# Shaping a nanobody against DinB

The nanobody covers a patch of DinB, a DNA damage-inducible protein from Deinococci, where a helical surface carrying hydrophobic and basic side chains adjoins strands carrying acidic ones.

Target sequence: MQIDLNDFYRRVKDTRAIVLNWLDTLPEGVFTREHPDFAFGSLCGIYSHIAKCYLVWVGNVGLGLPRPNLQVTSVAELREVFAQVDQVVQQALERFEGQDGPIHWTDASGEPCTFSRHWLILHPITHEFHHKGQALALARILGHPHPGNPDTDLVAP

Starting nanobody: QVQLVETGGGLVQAGGSLRLSCVASGGTFSIFRMGWFRQAPGKERDFVAGIQWGGGIIYYQDSVKGRFTISRDNAKNTVYLQMNSLKPEDTAVYYCKASIFESGSSYDFDDVWGRGTLVTVSS

Predicted structure:
């Protein structure tokens, strides 16, 4: 059995849409409210960190695109960033189609490095679901539990 | 804080051998790769050899292929550089570098450098 990565990422996007739509329902100020026990500070900080992981690993390392400089202060701006993330992931999936060979990369110090193509795609996805759980926990601590399925599972067919 | 400590430098005659060691310790981290660079006086630091932790992929600068061998001990977070058939042009300060993922930083890796160990090859 083979995993269709295009279908898988589509389900990731649909799952994220559930969370983004819920973030839009939060009272003003909640999205950016800081909590000292969370390393990325706020829901905004957590989701900016999620987006940056895609843009660094898929975009910069995988495709050679410039490193991101994200400035996110609203859910609307976050949606724009994830539209960029989705385009970058789509480009990578198209370029990597049928390609099992490694990505060869050289850092600023001149040290060569090799990354697996599937690792570059899968790592940001698993990273997103890890931090999504943290975001839902933070929102609950701030008094705003997710109103639907608290697991926010990968959408089924 | 992760720290790298190099050992094994010294003075050796041309044609001789040295073995460098570098140990990574401190904090909570996982190693992505470790490697060796060298810097001769007045020159930029150059890559010499490197090893990726996950797959064991090894790289050498062309000028050292066949003479230098990089290896690792995963249990000890240690990388070694066996330097054979040494030449005066190998004289440099040798630096260990590790690229690591520290706790809480998973979207990129950080580079840590050792303080260096001097290798002098006399003719």
């Amino acid at each position: 059995m083979q995993i269709d990565l295009n279908d898988f990422y589509r389900r990731v996007k649909d799952t994220r849409a559930i969370v983004l739509n819920w973030l839009d329902t939060l009272p003003e100020g909640v999205f950016t409210r800081e909590h000292p026990d969370f390393a990325f500070g706020s829901l905004c900080g957590i989701y900016s960190h999620i987006a940056k992981c895609y843009l660094v690993w898929v975009g910069n390392v995988g495709l050679g695109l410039p490193r991101p400089n994200l400035q996110v202060t609203s859910v609307a701006e976050l949606r724009e960033v994830f539209a960029q993330v989705d385009q970058v992931v789509q480009q990578a999936l198209e370029r990597f189609e049928g390609q099992d060979g490694p990505i060869h990369w050289t850092d600023a110090s001149g040290e060569p490095c090799t990354f697996s193509r599937h690792w570059l795609i899968l790592h940001p996805i698993t990273h997103e679901f890890h931090h999504k759980g943290q975001a839902l926990a933070l929102a609950r601590i701030l008094g705003h539990p997710h109103p639907g399925n608290p697991d926010t599972d990968l959408v089924a067919p | 804080q992760v720290q790298l400590v190099e050992t094994g430098g010294g003075l050796v005659q041309a044609g001789g051998s040295l073995r460098l060691s570098c140990v990574a310790s401190g904090g909570t981290f996982s190693i992505f790769r470790m490697g060796w660079f060298r810097q001769a006086p007045g020159k930029e630091r150059d890559f010499v050899a490197g090893i990726q932790w996950g797959g064991g992929i090894i790289y050498y600068q062309d000028s050292v292929k066949g003479r230098f061998t990089i290896s690792r001990d995963n249990a000890k977070n240690t990388v070694y550089l066996q330097m054979n058939s040494l030449k005066p042009e190998d004289t440099a300060v040798y630096y260990c570098k590790a690229s690591i993922f520290e706790s809480g930083s998973s979207y990129d890796f950080d580079d840590v450098w050792g303080r260096g160990t001097l290798v002098t090859v006399s003719s």

The structures here are computed, so every effect on binding is a prediction rather than a measurement. Numbering runs sequentially along each chain, without an antibody scheme. Each variant is built from and compared with the current lead, initially the starting nanobody.

## F101W/S106T

Problem: In CDR3, F101 rests against target W57, and S106 hydrogen-bonds to target H123 and H127. Judge F101W/S106T: does predicted binding drop?

Solution: No, it holds about steady, and the lead stays. W101 meets target W119 instead, while T106 grazes target H49. The original contacts seem replaceable, though the mutations could offset each other.

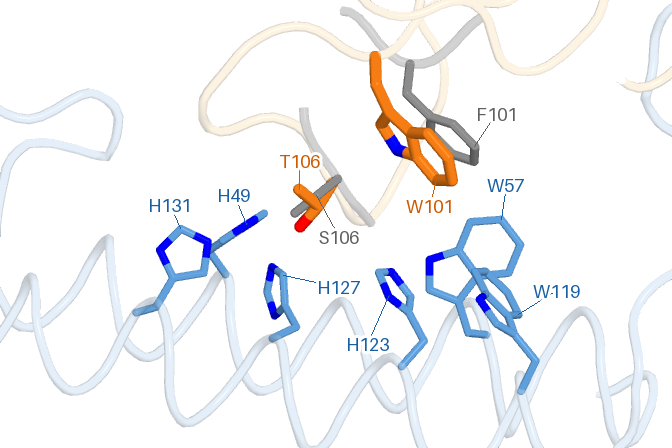
F101W/S106T near target W57, W119 and H127, with old side chains gray, new ones orange and target residues blue. Throughout, dashed lines are the polar contacts of just the one model drawn; the text counts only contacts that most of the models share.

## G35R/F101A/S106A

Problem: G35 in CDR1 grazes target E111, while binder F101 and S106 meet the target's tryptophan and histidines as before. Does predicted binding survive G35R/F101A/S106A intact?

Solution: No, it weakens sharply. No reliable pose emerges. Arginine may crowd the glycine site while the alanines remove contacts, but their effects cannot be separated.

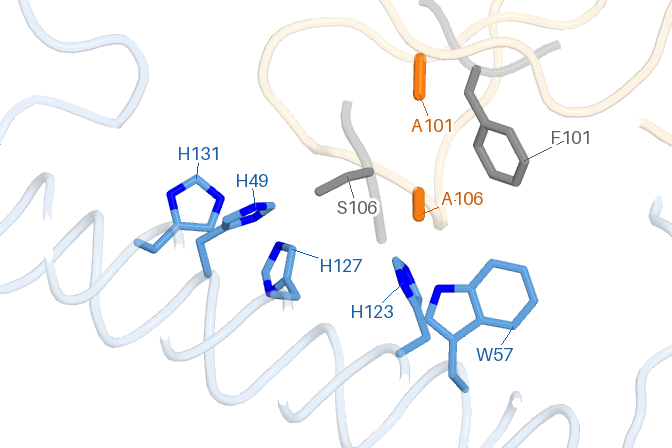
F101A/S106A near target W57, H123 and H127.

## F109Y

Problem: F109 in CDR3 lies against target W57 and W105. In deciding what to keep, should we expect F109Y to bind worse?

Solution: No, it should bind better, and it becomes the current lead. Y109 only brushes target R67 and W105, but binder F32 gains packing against target W57. The added hydroxyl may favor a more exposed ring position, letting neighbors settle differently.

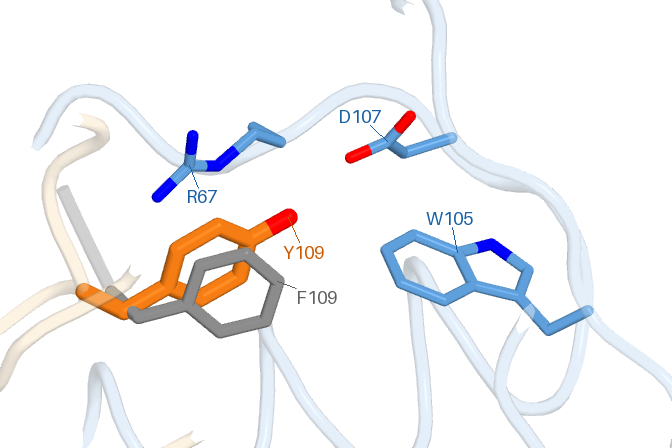
F109Y near target R67 and W105, with the earlier binder laid onto the variant's pose.

## Y109I

Problem: Binder Y109 touches target R67 and W105 only lightly. Judge Y109I: does predicted binding drop?

Solution: Yes, it drops. I109 reaches target W57, but binder F32 loses its contact there. A branched aliphatic side chain apparently supports the surrounding packing less well than tyrosine.

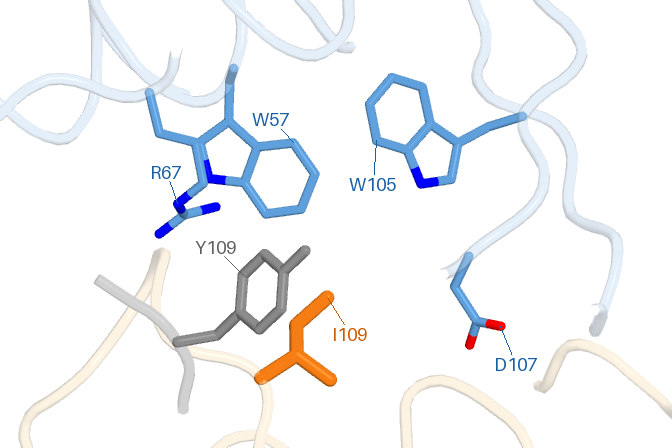
Y109I near target W57, R67 and W105.

## Q52N/Y109V

Problem: Q52 in CDR2 packs against target C113 and hydrogen-bonds to the target T114 backbone; binder Y109 brushes target R67 and W105. Does modeled binding survive Q52N/Y109V?

Solution: No, it weakens greatly, and the binder's placement becomes uncertain. Asparagine may be too short to reach the backbone, and valine may share isoleucine's drawback, but neither is tested alone.

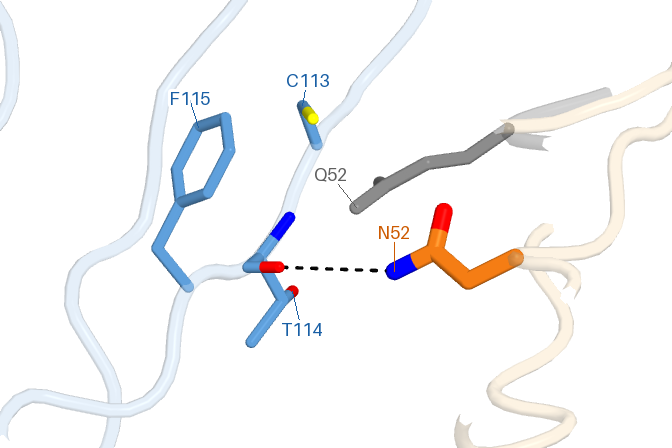
Q52N near target C113, T114 and F115.

## Y59T

Problem: Y59 in CDR2 covers target P112 and C113 and hydrogen-bonds to both backbone and side chain of target T114. Should we expect Y59T to bind worse than the current lead?

Solution: Yes, it should bind worse. T59 keeps only the contact with target P112. Threonine has a hydroxyl too, but probably lacks the reach to place it along this strand.

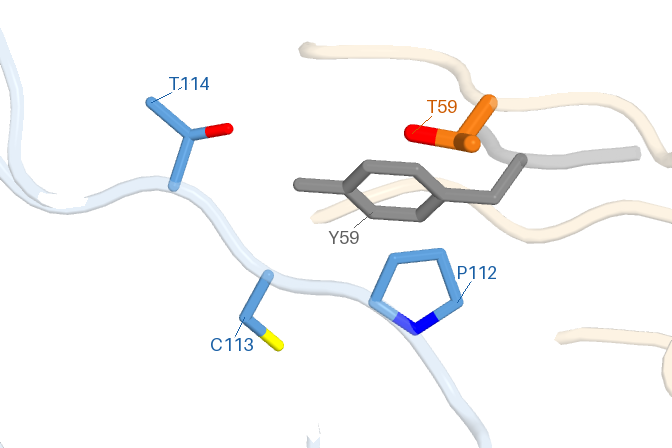
Y59T near target P112, C113 and T114.

## S103Q/D108A

Problem: In CDR3, S103 grazes target A39. Binder D108, initially paired with target R67, has no stable partner in the current lead. Judge S103Q/D108A: does predicted binding drop?

Solution: No, it climbs, and both mutations join the lead. Q103 still only grazes target A39, while A108 nestles against target V56 and W57. Trading an unpaired charge for a methyl group plausibly suits this hydrophobic patch, though neither mutation is isolated.

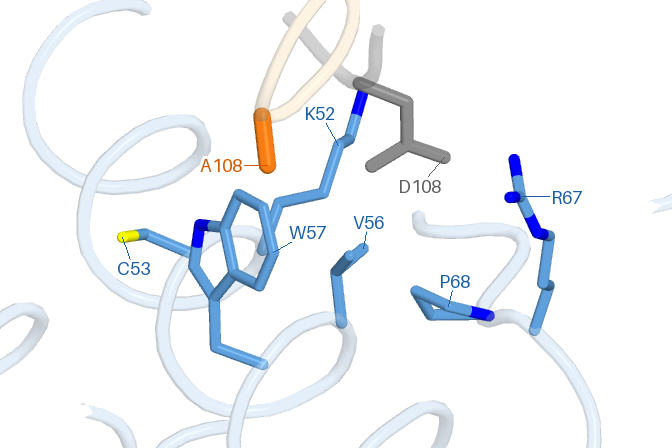
D108A near target V56, W57 and R67.

## G50D

Problem: G50 in CDR2 lies just within reach of target E111. Does predicted binding survive G50D intact?

Solution: No, it falls steeply, with no dependable pose. Aspartate probably adds bulk where there is little room, along with negative charge beside a target glutamate.

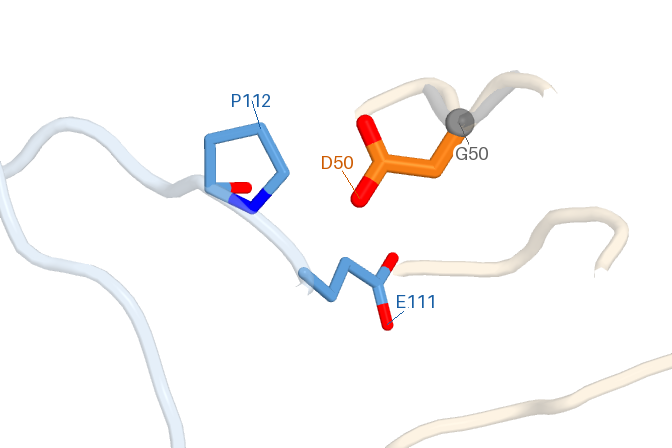
G50D near target E111 and P112, with the variant laid onto the earlier design's pose.

## M34L/Y59F/Y109D

Problem: M34 in CDR1 grazes target E111, and binder Y59 hydrogen-bonds to target T114. In the current lead, Y109 packs against target W57 and hydrogen-bonds to target R67. Should we expect M34L/Y59F/Y109D to bind worse?

Solution: Yes, it should bind far worse. L34 still grazes its partner, F59 packs without hydrogen bonds, and D109 forms a salt bridge with target R67. Binder R33 gains strand contacts, but F32 loses target C113 and A108 loses target V56. The gains apparently cannot repay the lost packing and hydrogen bonds.

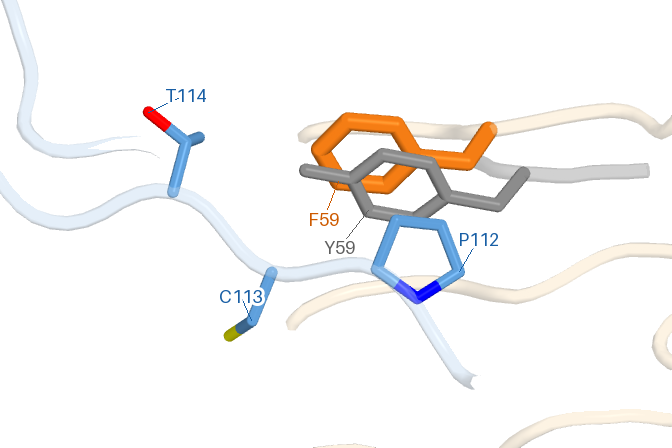
Y59F near target P112, C113 and T114.

## Y109P

Problem: Binder Y109 offers its ring to target W57 and a hydrogen bond to target R67. Judge Y109P: does computed binding drop?

Solution: Yes, it drops sharply, and no convincing pose remains. Proline removes the aromatic ring and restricts the backbone, which may distort CDR3.

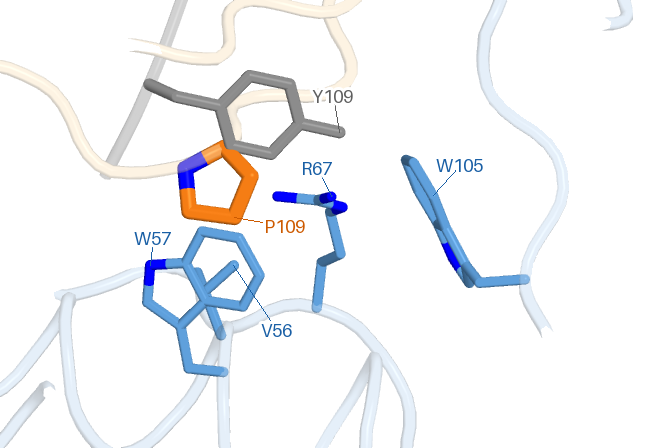
Y109P near target W57, R67 and W105.

## S106P

Problem: The backbone of binder S106 now hydrogen-bonds to target K52. Does predicted binding survive S106P intact?

Solution: No, it weakens severely. Without a trustworthy pose, contacts cannot explain why, but proline may forbid a backbone shape this loop needs.

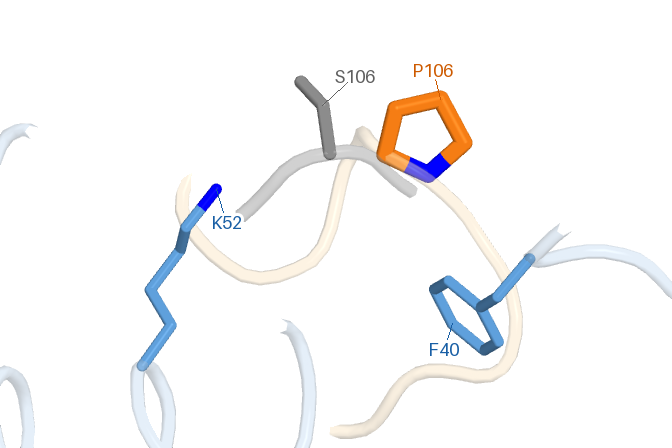
S106P near target F40 and K52, with the variant laid onto the earlier design's pose.

## Y107A/D111L

Problem: In CDR3, Y107 lies against target K52, V56 and R67, hydrogen-bonding to the last. Binder D111 sits near the like charge of target D107. Should we expect Y107A/D111L to bind worse than the current lead?

Solution: Yes, much worse, by prediction. A107 meets target H49, K52, C53 and W57, and L111 skims target D107 and S109. Despite gains elsewhere, binder F32 loses target C113, A108 loses target W57, and Y59 loses its bond to the target backbone. This rearrangement may outweigh any relief from repulsion.

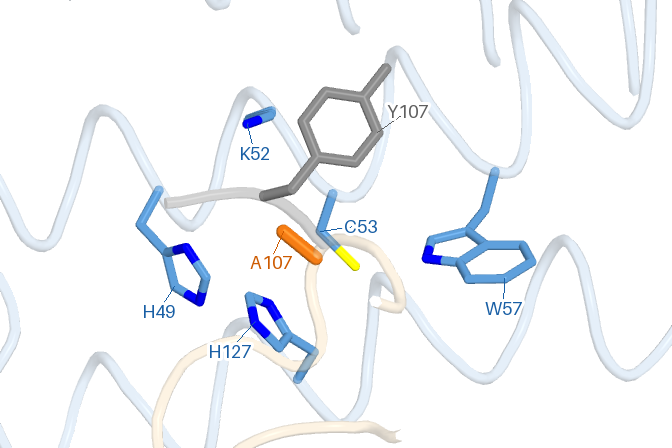
Y107A near target H49, K52 and C53, with the earlier binder laid onto the variant's pose.

## R33Y

Problem: R33 in CDR1 forms salt bridges with target D107 and E111. Judge R33Y: does predicted binding drop?

Solution: Yes, by a wide margin. Y33 contacts target E111 and C113 and hydrogen-bonds to the target P112 backbone, but the salt bridges vanish. Binder F32 also loses target C113, and Y109 its bond to target R67. This acidic patch appears to need positive charge.

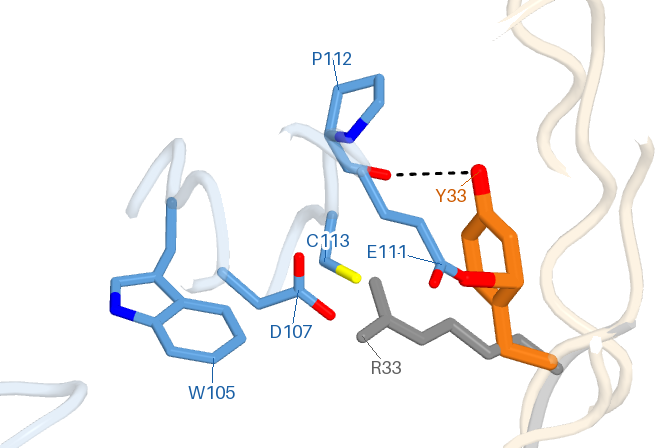
R33Y near target D107, E111 and P112.

## Y107M/Y109R

Problem: Binder Y107 leans on target K52 and V56, binder Y109 leans on target W57, and both hydrogen-bond to target R67. Does modeled binding survive Y107M/Y109R?

Solution: No, it weakens greatly, leaving the pose unresolved. Both rings and hydroxyls disappear, and the new arginine may repel target R67.

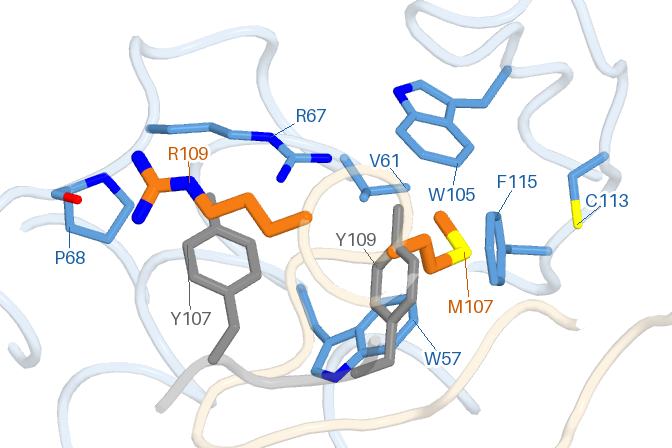
Y107M/Y109R near target W57 and R67, with the variant laid onto the earlier design's pose.

## S106D

Problem: Binder S106 holds target K52 through a backbone hydrogen bond. In choosing what to keep, should we expect S106D to bind worse?

Solution: Yes, it should bind worse. D106 forms a salt bridge with target K52, and some packing appears elsewhere, but binder F32 loses target C113 and Y109 its bond to target R67. The new charge pair may pull the binder from a better overall fit.

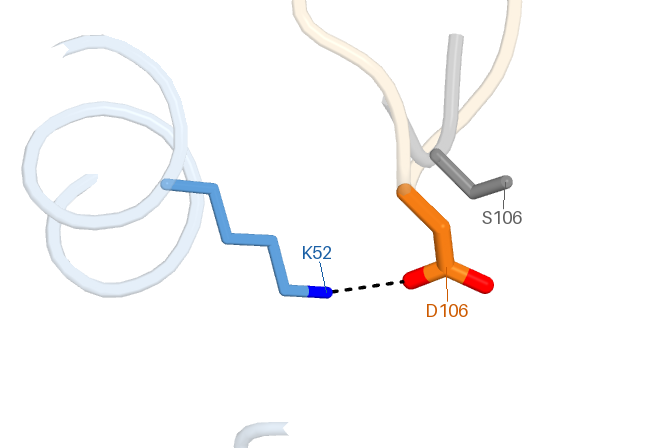
S106D beside target K52.

## S30R/S106G/Y107D

Problem: S30 in CDR1 has no lasting target contact, binder S106 bonds to target K52, and binder Y107 covers target K52, V56 and R67. Judge S30R/S106G/Y107D: does predicted binding drop?

Solution: No, it climbs, and this variant becomes the lead. Binder D107 forms a salt bridge with target R67, G106 brushes target F40, H49 and K52, and R30 finds no consistent partner. Glycine's flexibility may help the aspartate reach the arginine, but no single mutation can claim the gain.

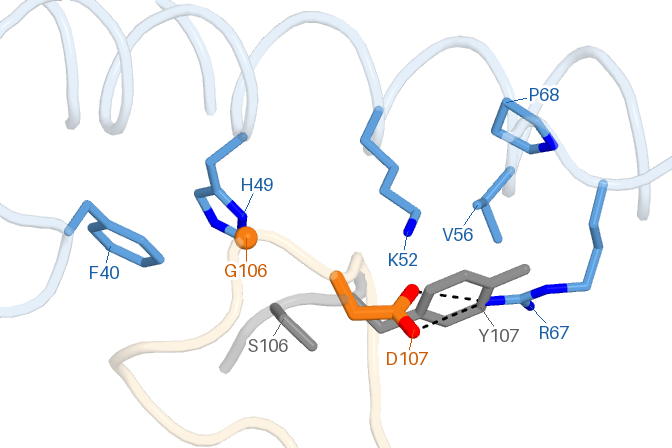
S106G/Y107D near target F40, K52 and R67.

## What DinB asks of a binder

The best design overall carries S30R/S103Q/S106G/Y107D/D108A/F109Y. It is predicted to bind far better than the starting nanobody, with moderate confidence in its modeled interface.

Final nanobody: QVQLVETGGGLVQAGGSLRLSCVASGGTFRIFRMGWFRQAPGKERDFVAGIQWGGGIIYYQDSVKGRFTISRDNAKNTVYLQMNSLKPEDTAVYYCKASIFEQGSGDAYDDVWGRGTLVTVSS

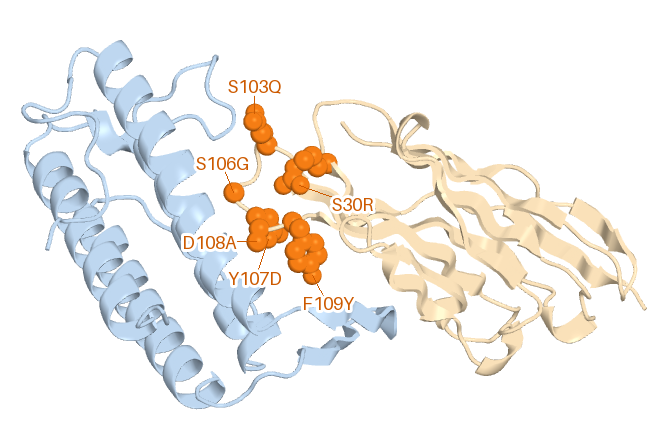
The whole final complex, with the target pale blue, the binder pale orange and side chains that differ from the start as orange spheres.

The predictions favor matching charge region by region. Binder R33 and K97 supply positive charge to target D107 and E111, while the binder's own D107, accompanied by G106, faces target R67.

Along the target strand from E111 to T114, they favor side chains long enough to both pack and hydrogen-bond, namely binder Y59 and probably Q52. Binder I57 and framework residues F37 and F47 add packing nearby, though no variant tests them.

Around target V56 and W57, they favor a largely nonpolar cluster of binder F32, F101, a small A108 and Y109, where tyrosine fares best of the residues tried.

They disfavor proline at binder positions 106 and 109, aspartate at 50 or 106, and loss of the charge at 33. A new salt bridge alone does not ensure better predicted binding, especially when established packing, such as binder F32 against target C113, is lost along the way.